# Antibody replacements at the surface of a bS18 acetyltransferase

The target was [ribosomal protein bS18]-alanine N-acetyltransferase from unclassified Candidatus Epulonipiscium.

Target sequence: MIIRKALEIDVDEIAEIEKNTFTLPWNKKEILQDLNNPIATYFVAVEDNKVVGYIGYWLVVGEASITSLAVREEYRQKGVAKTLLEKVLLTLKNNSAEFILLEVRVSNTIAQKLYTNFGFVEIAIRKNYYELPKEDAIVMKFKFLKEHTKYA

Starting Fv, with heavy (HC) and light (LC) chains each numbered sequentially: VH: EVQLVESGGGLVQPGGSLRLSCAASGFTISFDEMNWVRQAPGKGLEWVSYIYVITGTIYYADSVKGRFTISRDNAKNSLYLQMNSLRAEDTAVYYCARRRIKFQGGRPPKLSNYWGQGTLVTVSS VL: DIVMTQSPLSLPVTPGEPASISCRSSQSIVLPGQPIVVDWYLQKPGQSPQLLIYLIINRFSGVPDRFSGSGSGTDFTLKISRVEAEDVGVYYCMQLWRPYTFGQGTRLEIK

Predicted complex (target, then binder):
């Protein structure tokens, strides 16, 4: 399994995973726009010569947000999401991020456990944040230790 | 539905104080970035202060640092600007503005940006 | 502080023609993987400012697709592919590095 930055050639496969994962997926145009967004970074996991998962984040003035994390159904619970998240945490540490925020459905206990194991902590609940179905979100935060970062 | 209503503006002498209020409805300020922005009559926009309530981050423009204090009351869903040692150059319409600069994990993005109608502060003897 | 310099400051445009507004920051913020972030606002006569473009390139909800943003480094641009009468007002860029600053404004007028 190879983890690399997403390229425009990956848009069709990312869109396929989006459509099969989220109830309100981005279309190809929206995905391509965010791949070209200067504050955004996307990584893909490649296995068997195909994109099997992806992760995206925005990094703004030292503040990071995970925008998406998705894995093809047939590749779930095989460490793909863990490997993608490891890559993002290392990249954000090297890019002087102060913290990472994310939202996750209260019902998504698998993702919540993944984030907790990485050191994310629940800090808030957003009532009725998600649609289709309507559902609360847990807001989670990971804080980087200030071990090597010097800010301008 | 979403509203920001500023109040507390008025006429004040140089050296005086005013407290501006911004009542928010239709959303909870505890999850958003809130700003004060001012505009002197006939002039451009000038950012004054920022608070990101969930992280506790606060910033001020150099022109007001040490004289103005941004705060909030989550129970009243309100933002405040305490303005002390007022000067003639502080004369402006003061806007309360909600700005969200980050995706919060929703798809599609549910970004919002709202400005109040402003409250006039006049500093004159 | 980062100074945002807009050009032009006055922009008369014939309806249906394109318009382009430039915004330049006085410095680049050099952090790995982090550009200077810029928003664009429009203040129509007698109104509060409204967001058009956020985070350099993203159109805000309800903004027509004739508006587009671009830029990197210190140079940022707002383009209007076909100006309409409703586009009249003052356009501001805003940089989001701390402390936040606005450009001087560009007054767009129909000639």
């Amino acid at each position: 399994m190879i983890i690399r930055k997403a390229l425009e050639i990956d848009v069709d496969e990312i869109a396929e995973i989006e459509k099969n994962t989220f109830t309100l997926p981005w279309n190809k145009k929206e995905i391509l726009q965010d791949l070209n967004n200067p504050i955004a970074t996307y990584f893909v996991a490649v296995e068997d010569n195909k994109v099997v998962g992806y992760i995206g984040y925005w990094l703004v003035v030292g503040e990071a947000s995970i925008t998406s994390l998705a894995v093809r159904e047939e590749y779930r619970q095989k460490g793909v999401a863990k490997t993608l998240l490891e890559k993002v945490l290392l990249t954000l540490k090297n890019n002087s991020a102060e913290f990472i925020l994310l939202e996750v459905r209260v019902s998504n206990t698998i993702a919540q456990k993944l984030y907790t194991n990485f050191g994310f902590v629940e800090i808030a609940i957003r009532k009725n944040y998600y649609e289709l179905p309507k559902e609360d979100a847990i807001v989670m935060k990971f804080k980087f230790l200030k071990e090597h970062t010097k800010y301008a | 539905e979403v509203q920001l209503v500023e109040s507390g503006g008025g006429l004040v002498q140089p050296g005086g104080s005013l407290r501006l209020s911004c009542a928010a409805s239709g959303f909870t300020i505890s999850f958003d970035e809130m700003n004060w922005v001012r505009q002197a009559p006939g002039k451009g926009l000038e950012w004054v202060s920022y608070i990101y309530v969930i992280t506790g981050t606060i910033y001020y423009a150099d022109s007001v640092k040490g004289r103005f204090t941004i705060s909030r009351d989550n129970a009243k869903n309100s933002l405040y600007l305490q303005m002390n040692s007022l000067r003639a150059e502080d004369t402006a319409v003061y806007y309360c503005a909600r700005r969200r600069i980050k995706f919060q994990g929703g798809r599609p993005p549910k970004l919002s940006n709202y400005w109040g109608q402003g409250t006039l502060v006049t500093v004159s003897s | 502080d980062i100074v945002m310099t807009q050009s032009p400051l006055s922009l008369p445009v014939t309806p249906g023609e394109p318009a382009s507004i430039s915004c330049r920051s006085s410095q680049s913020i050099v952090l790995p993987g982090q550009p200077i972030v810029v928003d664009w606002y429009l203040q129509k006569p007698g109104q509060s400012p409204q967001l058009l473009i956020y985070l350099i390139i993203n159109r805000f909800s309800g903004v027509p697709d004739r508006f587009s943003g671009s830029g990197s480094g210190t140079d940022f641009t707002l383009k209007i592919s076909r100006v309409e009468a409703e586009d009249v007002g003052v356009y501001y860029c805003m940089q989001l590095w701390r402390p936040y600053t606005f450009g001087q404004g560009t007054r767009l007028e129909i000639k």

All structures and effects described here were computed by a prediction model, and real binding may differ.

## CDR-L1 and target residues 94–96

The first step, LC G33L, improved predicted binding. Glycine had only grazed target L59 and N95, whereas leucine packed on N95. LC Q34 also gained a hydrogen bond to the target S96 backbone, and both it and LC L55 made new contacts at target V60–V61, although LC P35 left target P38. The loop may have seated better as a whole. This became the working design.

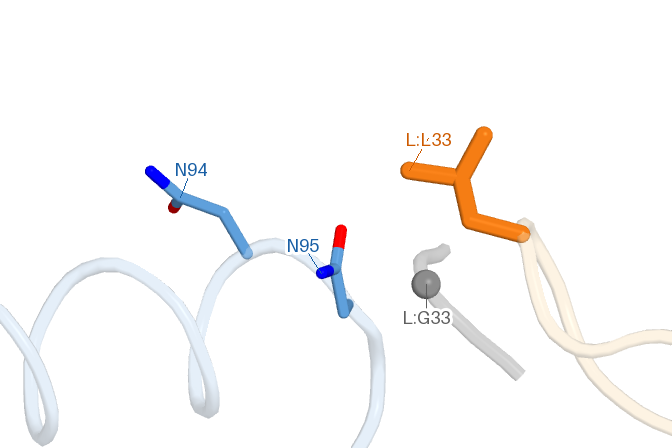
LC G33L near target N94 and N95, with the old binder laid onto the new pose (old side chain gray, new orange, target blue). Here and below, any dashes link polar atoms that lie close in one sampled model; the description keeps to bonds found in a majority of the models.

LC L31T+P32K+Q34E reduced predicted binding and left no reliable pose. LC L31 and P32 had contacted target S96, while LC Q34 had hydrogen-bonded to the backbone of target G62, N95 and S96. Glutamate cannot donate such bonds, a plausible but unisolated cause. The set was dropped.

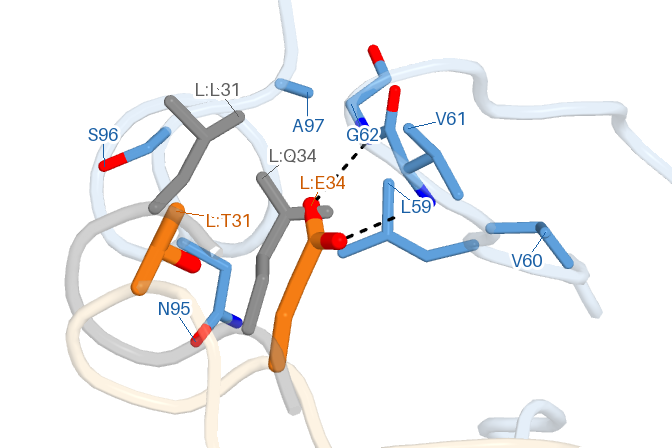
LC Q34E and L31T near target L59–G62 and N95–A97.

## CDR-H1, CDR-H2 and the target's strands

Predicted binding was essentially unchanged by HC F31N+I101L with LC L31P. HC N31 traded packing on target A124 for a backbone hydrogen bond to R126, and HC L101 settled against target W58. LC P31 lost target S96, and its neighbors lost contacts too. Gains and losses may have canceled, and the working design stayed.

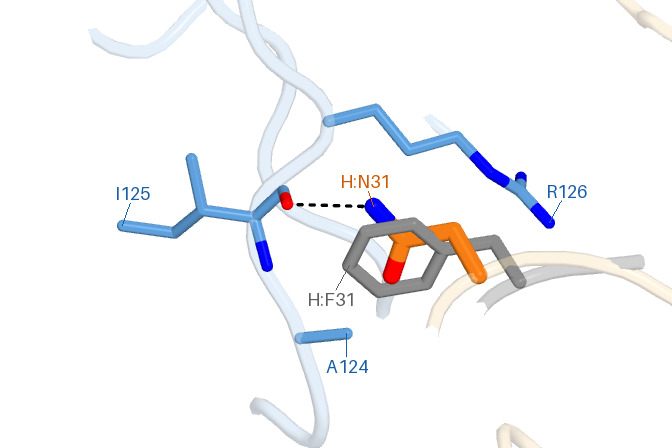
HC F31N beside target A124, I125 and R126.

HC T55W greatly reduced predicted binding and was discarded. The CDR-H2 threonine had rested on target F99, but with tryptophan no dependable pose emerged. The indole was probably too bulky for the space.

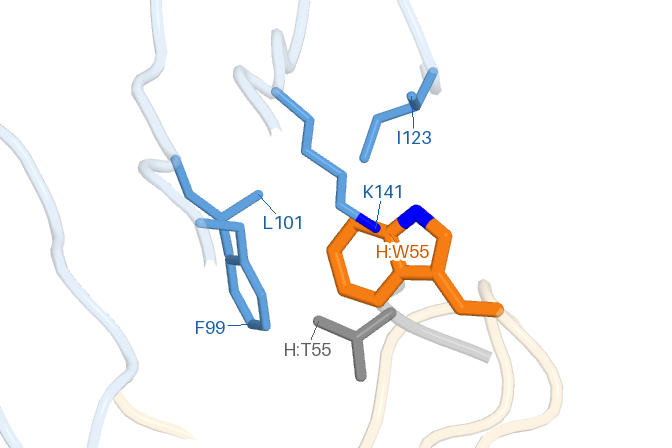
HC T55W among target F99, L101, I123 and K141.

With HC Y52K, predicted binding improved. Tyrosine had scarcely reached target E63 and L101. Lysine lay against E63 and formed a salt bridge, apparently giving that carboxylate a better partner, while HC F31 gained packing on target I125. The replacement joined the working design.

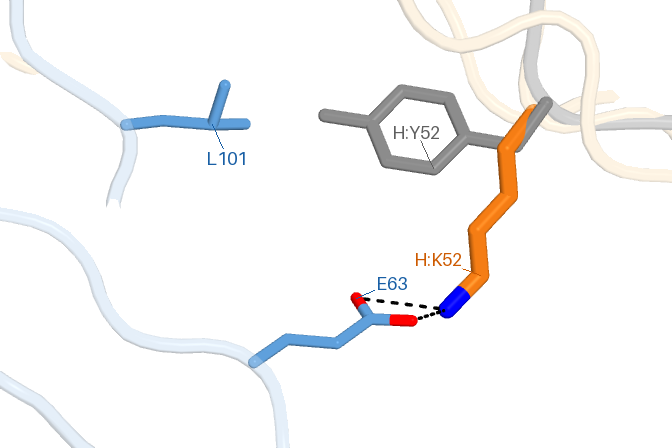
HC Y52K next to target E63 and L101.

## CDR-H3 and CDR-L3

HC I58A+G106K+P108A sharply reduced predicted binding. In CDR-H3, HC K106 kept its backbone bond to target W26, formed a salt bridge with E18 and packed on F22, W26 and S68. However, HC A108 lost the proline's packing on target W26 and E30, and HC A58 in CDR-H2 merely brushed target K150. The pose shifted, loosening CDR-L1 from target V61 and S96. The lysine's contacts evidently did not offset the disturbance, and none of these replacements was kept.

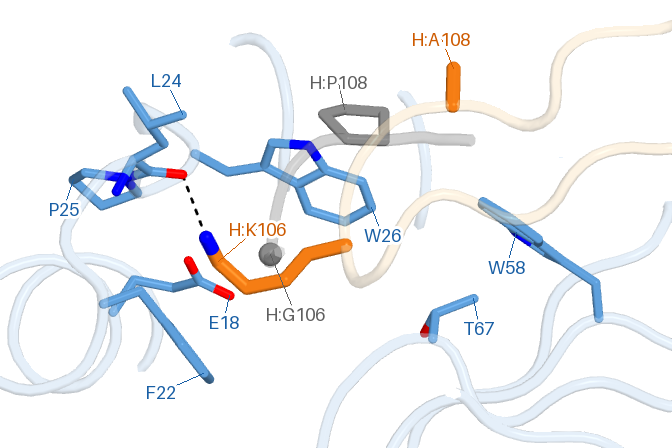
HC G106K and P108A near target E18, F22, W26 and W58.

LC R98E also left predicted binding greatly reduced and was set aside. The CDR-L3 arginine had formed a salt bridge with target E98. Reversing its charge removed that pair and probably introduced repulsion. LC V30, Q34 and V37 also lost their packing on target V61.

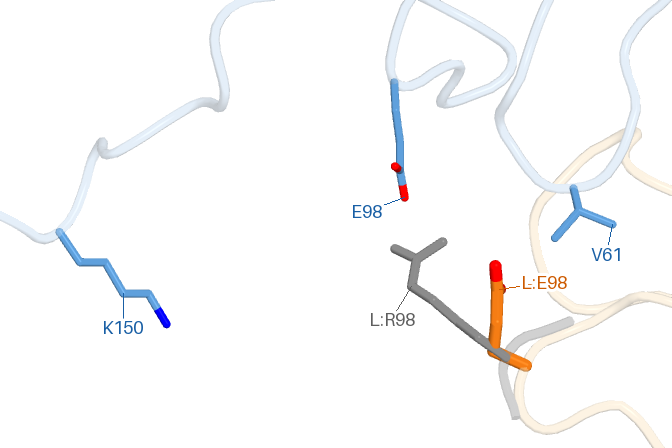
LC R98E near target V61, E98 and K150.

After HC R100N+F103L+G105R, predicted binding was about the same. HC N100 removed a positive charge near target R126, and HC L103 still packed on target S65 and T67 but lost the backbone bond to Y129. Where glycine had hardly made contact, HC R105 reached target F22, T67 and S68 and paired with E18. Meanwhile, HC R107 and P108 lost packing on target L24 and W26, perhaps offsetting this. The set was not adopted.

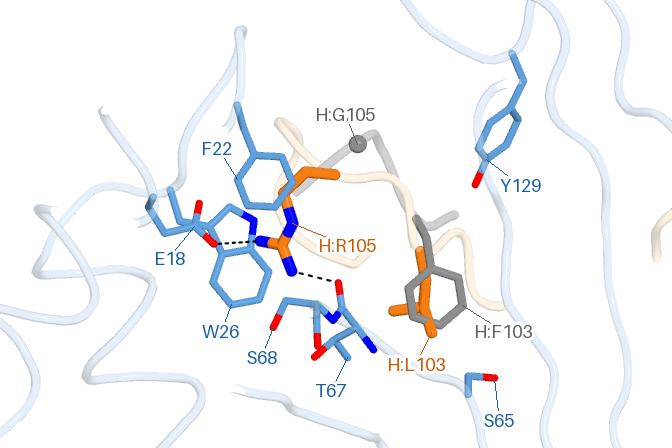
HC G105R and F103L near target E18, F22, S65, T67 and S68.

HC F103W+G105E with LC P32I reduced predicted binding. HC W103 added packing on target W58 and E103, and HC E105 packed on target F22 and Y130 and paired with target R105. LC I32 lost the backbone bond to target S96. That loss or partial burial of the glutamate might have been costly, but the contacts gave no clear explanation. The working design stood.

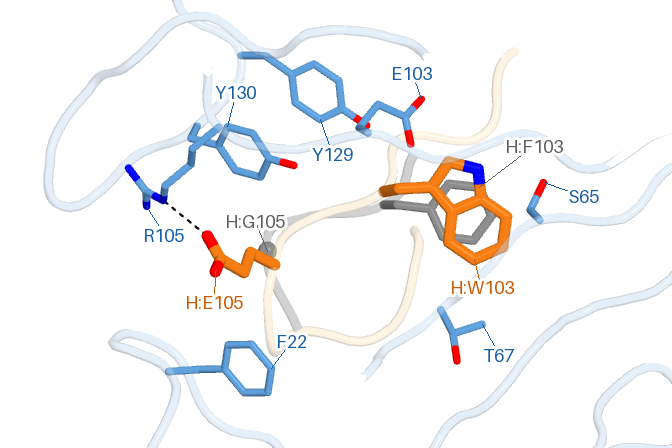
HC F103W and G105E near target F22, T67, E103, R105 and Y130.

Predicted binding was reduced by LC W97M, which was not retained. Methionine still touched target V61, and LC R98 gained a salt bridge with target E63, but LC V30 and V37 came off V61. The broad, rigid indole may have organized this hydrophobic cluster.

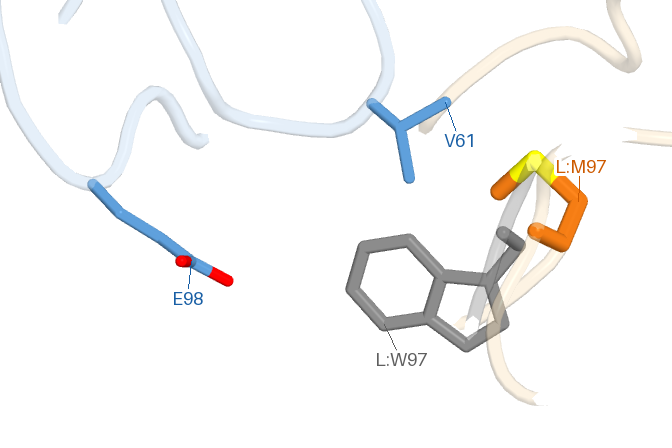
LC W97M beside target V61 and E98.

## CDR-H3 along target residues 22–26 and 65–69

HC P109R left predicted binding roughly unchanged. Proline had packed on target W26 and W58, while arginine only skimmed L24 and W26. HC R107 exchanged its earlier contacts for packing on target W26 and bonds to E18 and Y42, which may have compensated. Proline stayed.

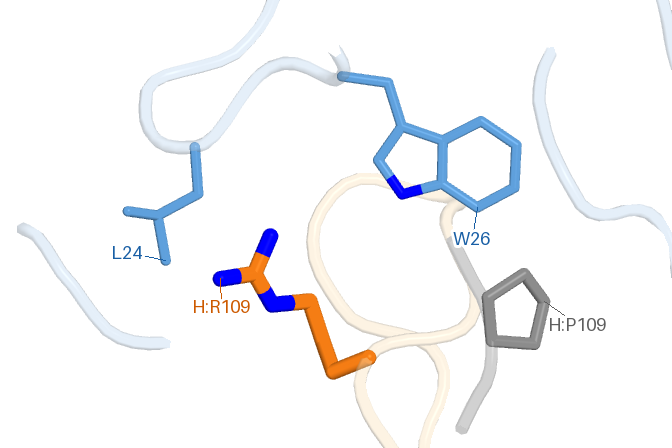
HC P109R near target L24 and W26, with the old binder laid onto the new pose.

HC T55V+R107E likewise left predicted binding about unchanged and was not carried forward. In CDR-H2, the threonine-sized valine kept target L101 and added F99. HC E107 preserved the packing on target L24 and the backbone bond to W26, suggesting that charge mattered little there.

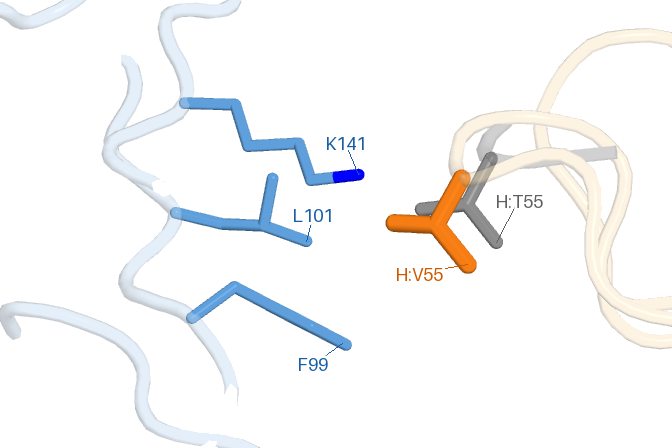
HC T55V among target F99, L101 and K141.

HC G105F+R107Q improved predicted binding. Phenylalanine filled space that glycine had left open, packing on target F22 and I66–L69, while HC Q107 kept the arginine's contacts. The ring was the likelier contributor, although it was never tried alone. Both replacements entered the working design.

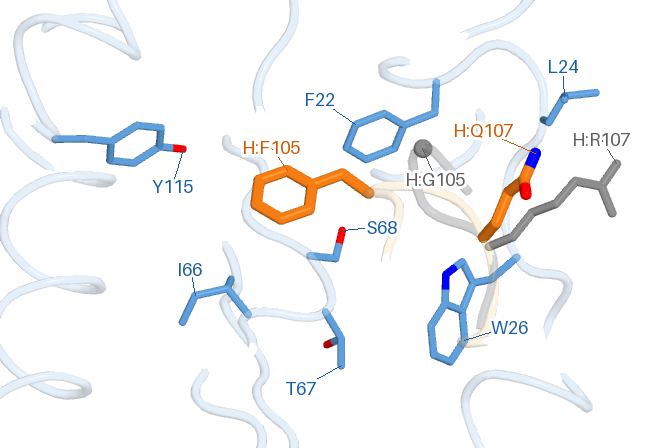
HC G105F and R107Q near target F22, L24, W26 and I66–S68.

Predicted binding was greatly reduced with HC F103Q. Glutamine hydrogen-bonded to target S65 and kept the backbone bond to Y129, but the ring's packing on W58, S65 and T67 vanished. So did the backbone bond between HC G106 and target W26. A polar bond seemingly could not replace this hydrophobic anchor, so phenylalanine remained.

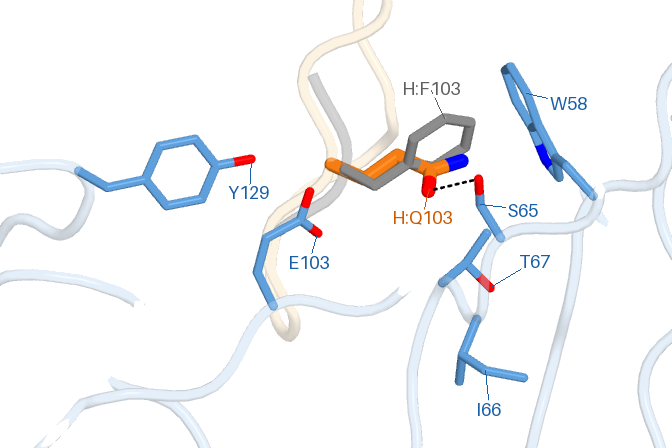
HC F103Q near target W58, S65, T67 and Y129.

## CDR-H3 and target residues 126–130

HC R100E+Q104I with LC V30P improved predicted binding. HC E100 turned a like-charge approach to target R126 into a salt bridge. HC I104 kept the packing on target Y129 and Y130 while giving up a hydrogen bond. LC P30 left target V61, which LC I29 now contacted, and LC L33 lost target N95. The charge reversal was an appealing explanation, but the step did not isolate it. The whole set was kept.

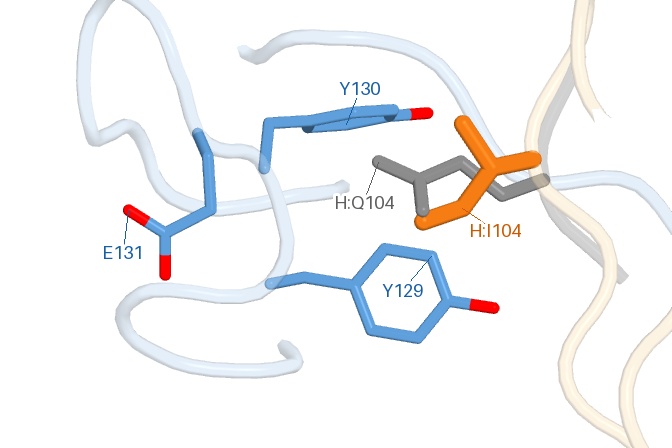
HC Q104I beside target Y129, Y130 and E131.

## The complex and the target's preferences

The best design carried HC Y52K+R100E+Q104I+G105F+R107Q and LC V30P+G33L. Its predicted binding was greatly improved over the start, and its interface was modeled with confidence.

Final sequence: VH: EVQLVESGGGLVQPGGSLRLSCAASGFTISFDEMNWVRQAPGKGLEWVSYIKVITGTIYYADSVKGRFTISRDNAKNSLYLQMNSLRAEDTAVYYCARREIKFIFGQPPKLSNYWGQGTLVTVSS VL: DIVMTQSPLSLPVTPGEPASISCRSSQSIPLPLQPIVVDWYLQKPGQSPQLLIYLIINRFSGVPDRFSGSGSGTDFTLKISRVEAEDVGVYYCMQLWRPYTFGQGTRLEIK

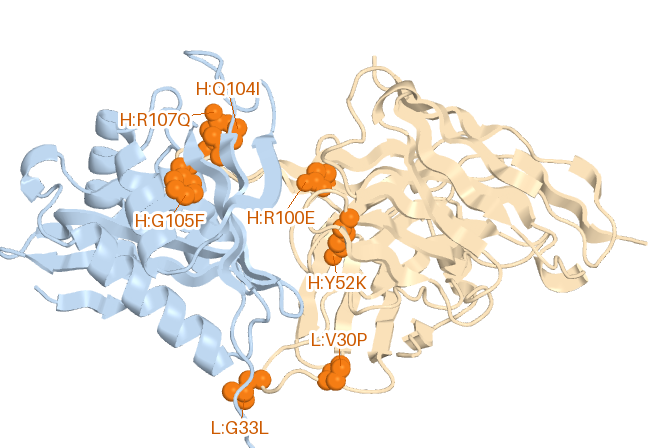
The final complex, with the target pale blue, the binder pale orange and side chains differing from the start as orange spheres.

The predictions favored a hydrophobic CDR-H3, with HC F103 on target W58, S65 and T67, and HC F105 between target F22 and I66–L69. HC G106 and P108 held the loop against target W26, while HC 107 and 109 were more tolerant. On the light chain, they favored leucine at LC 33, tryptophan at LC 97 against target V61, and a hydrogen-bond donor at LC 34 facing the target backbone.

They also favored complementary charges: HC K52 opposite target E63, LC R98 opposite target E98 and, less certainly, HC E100 opposite target R126. They argued against bulk at HC 55, a polar side chain at HC 103, an acid at LC 98, and replacements that loosened the light chain from target V61 without new packing in return.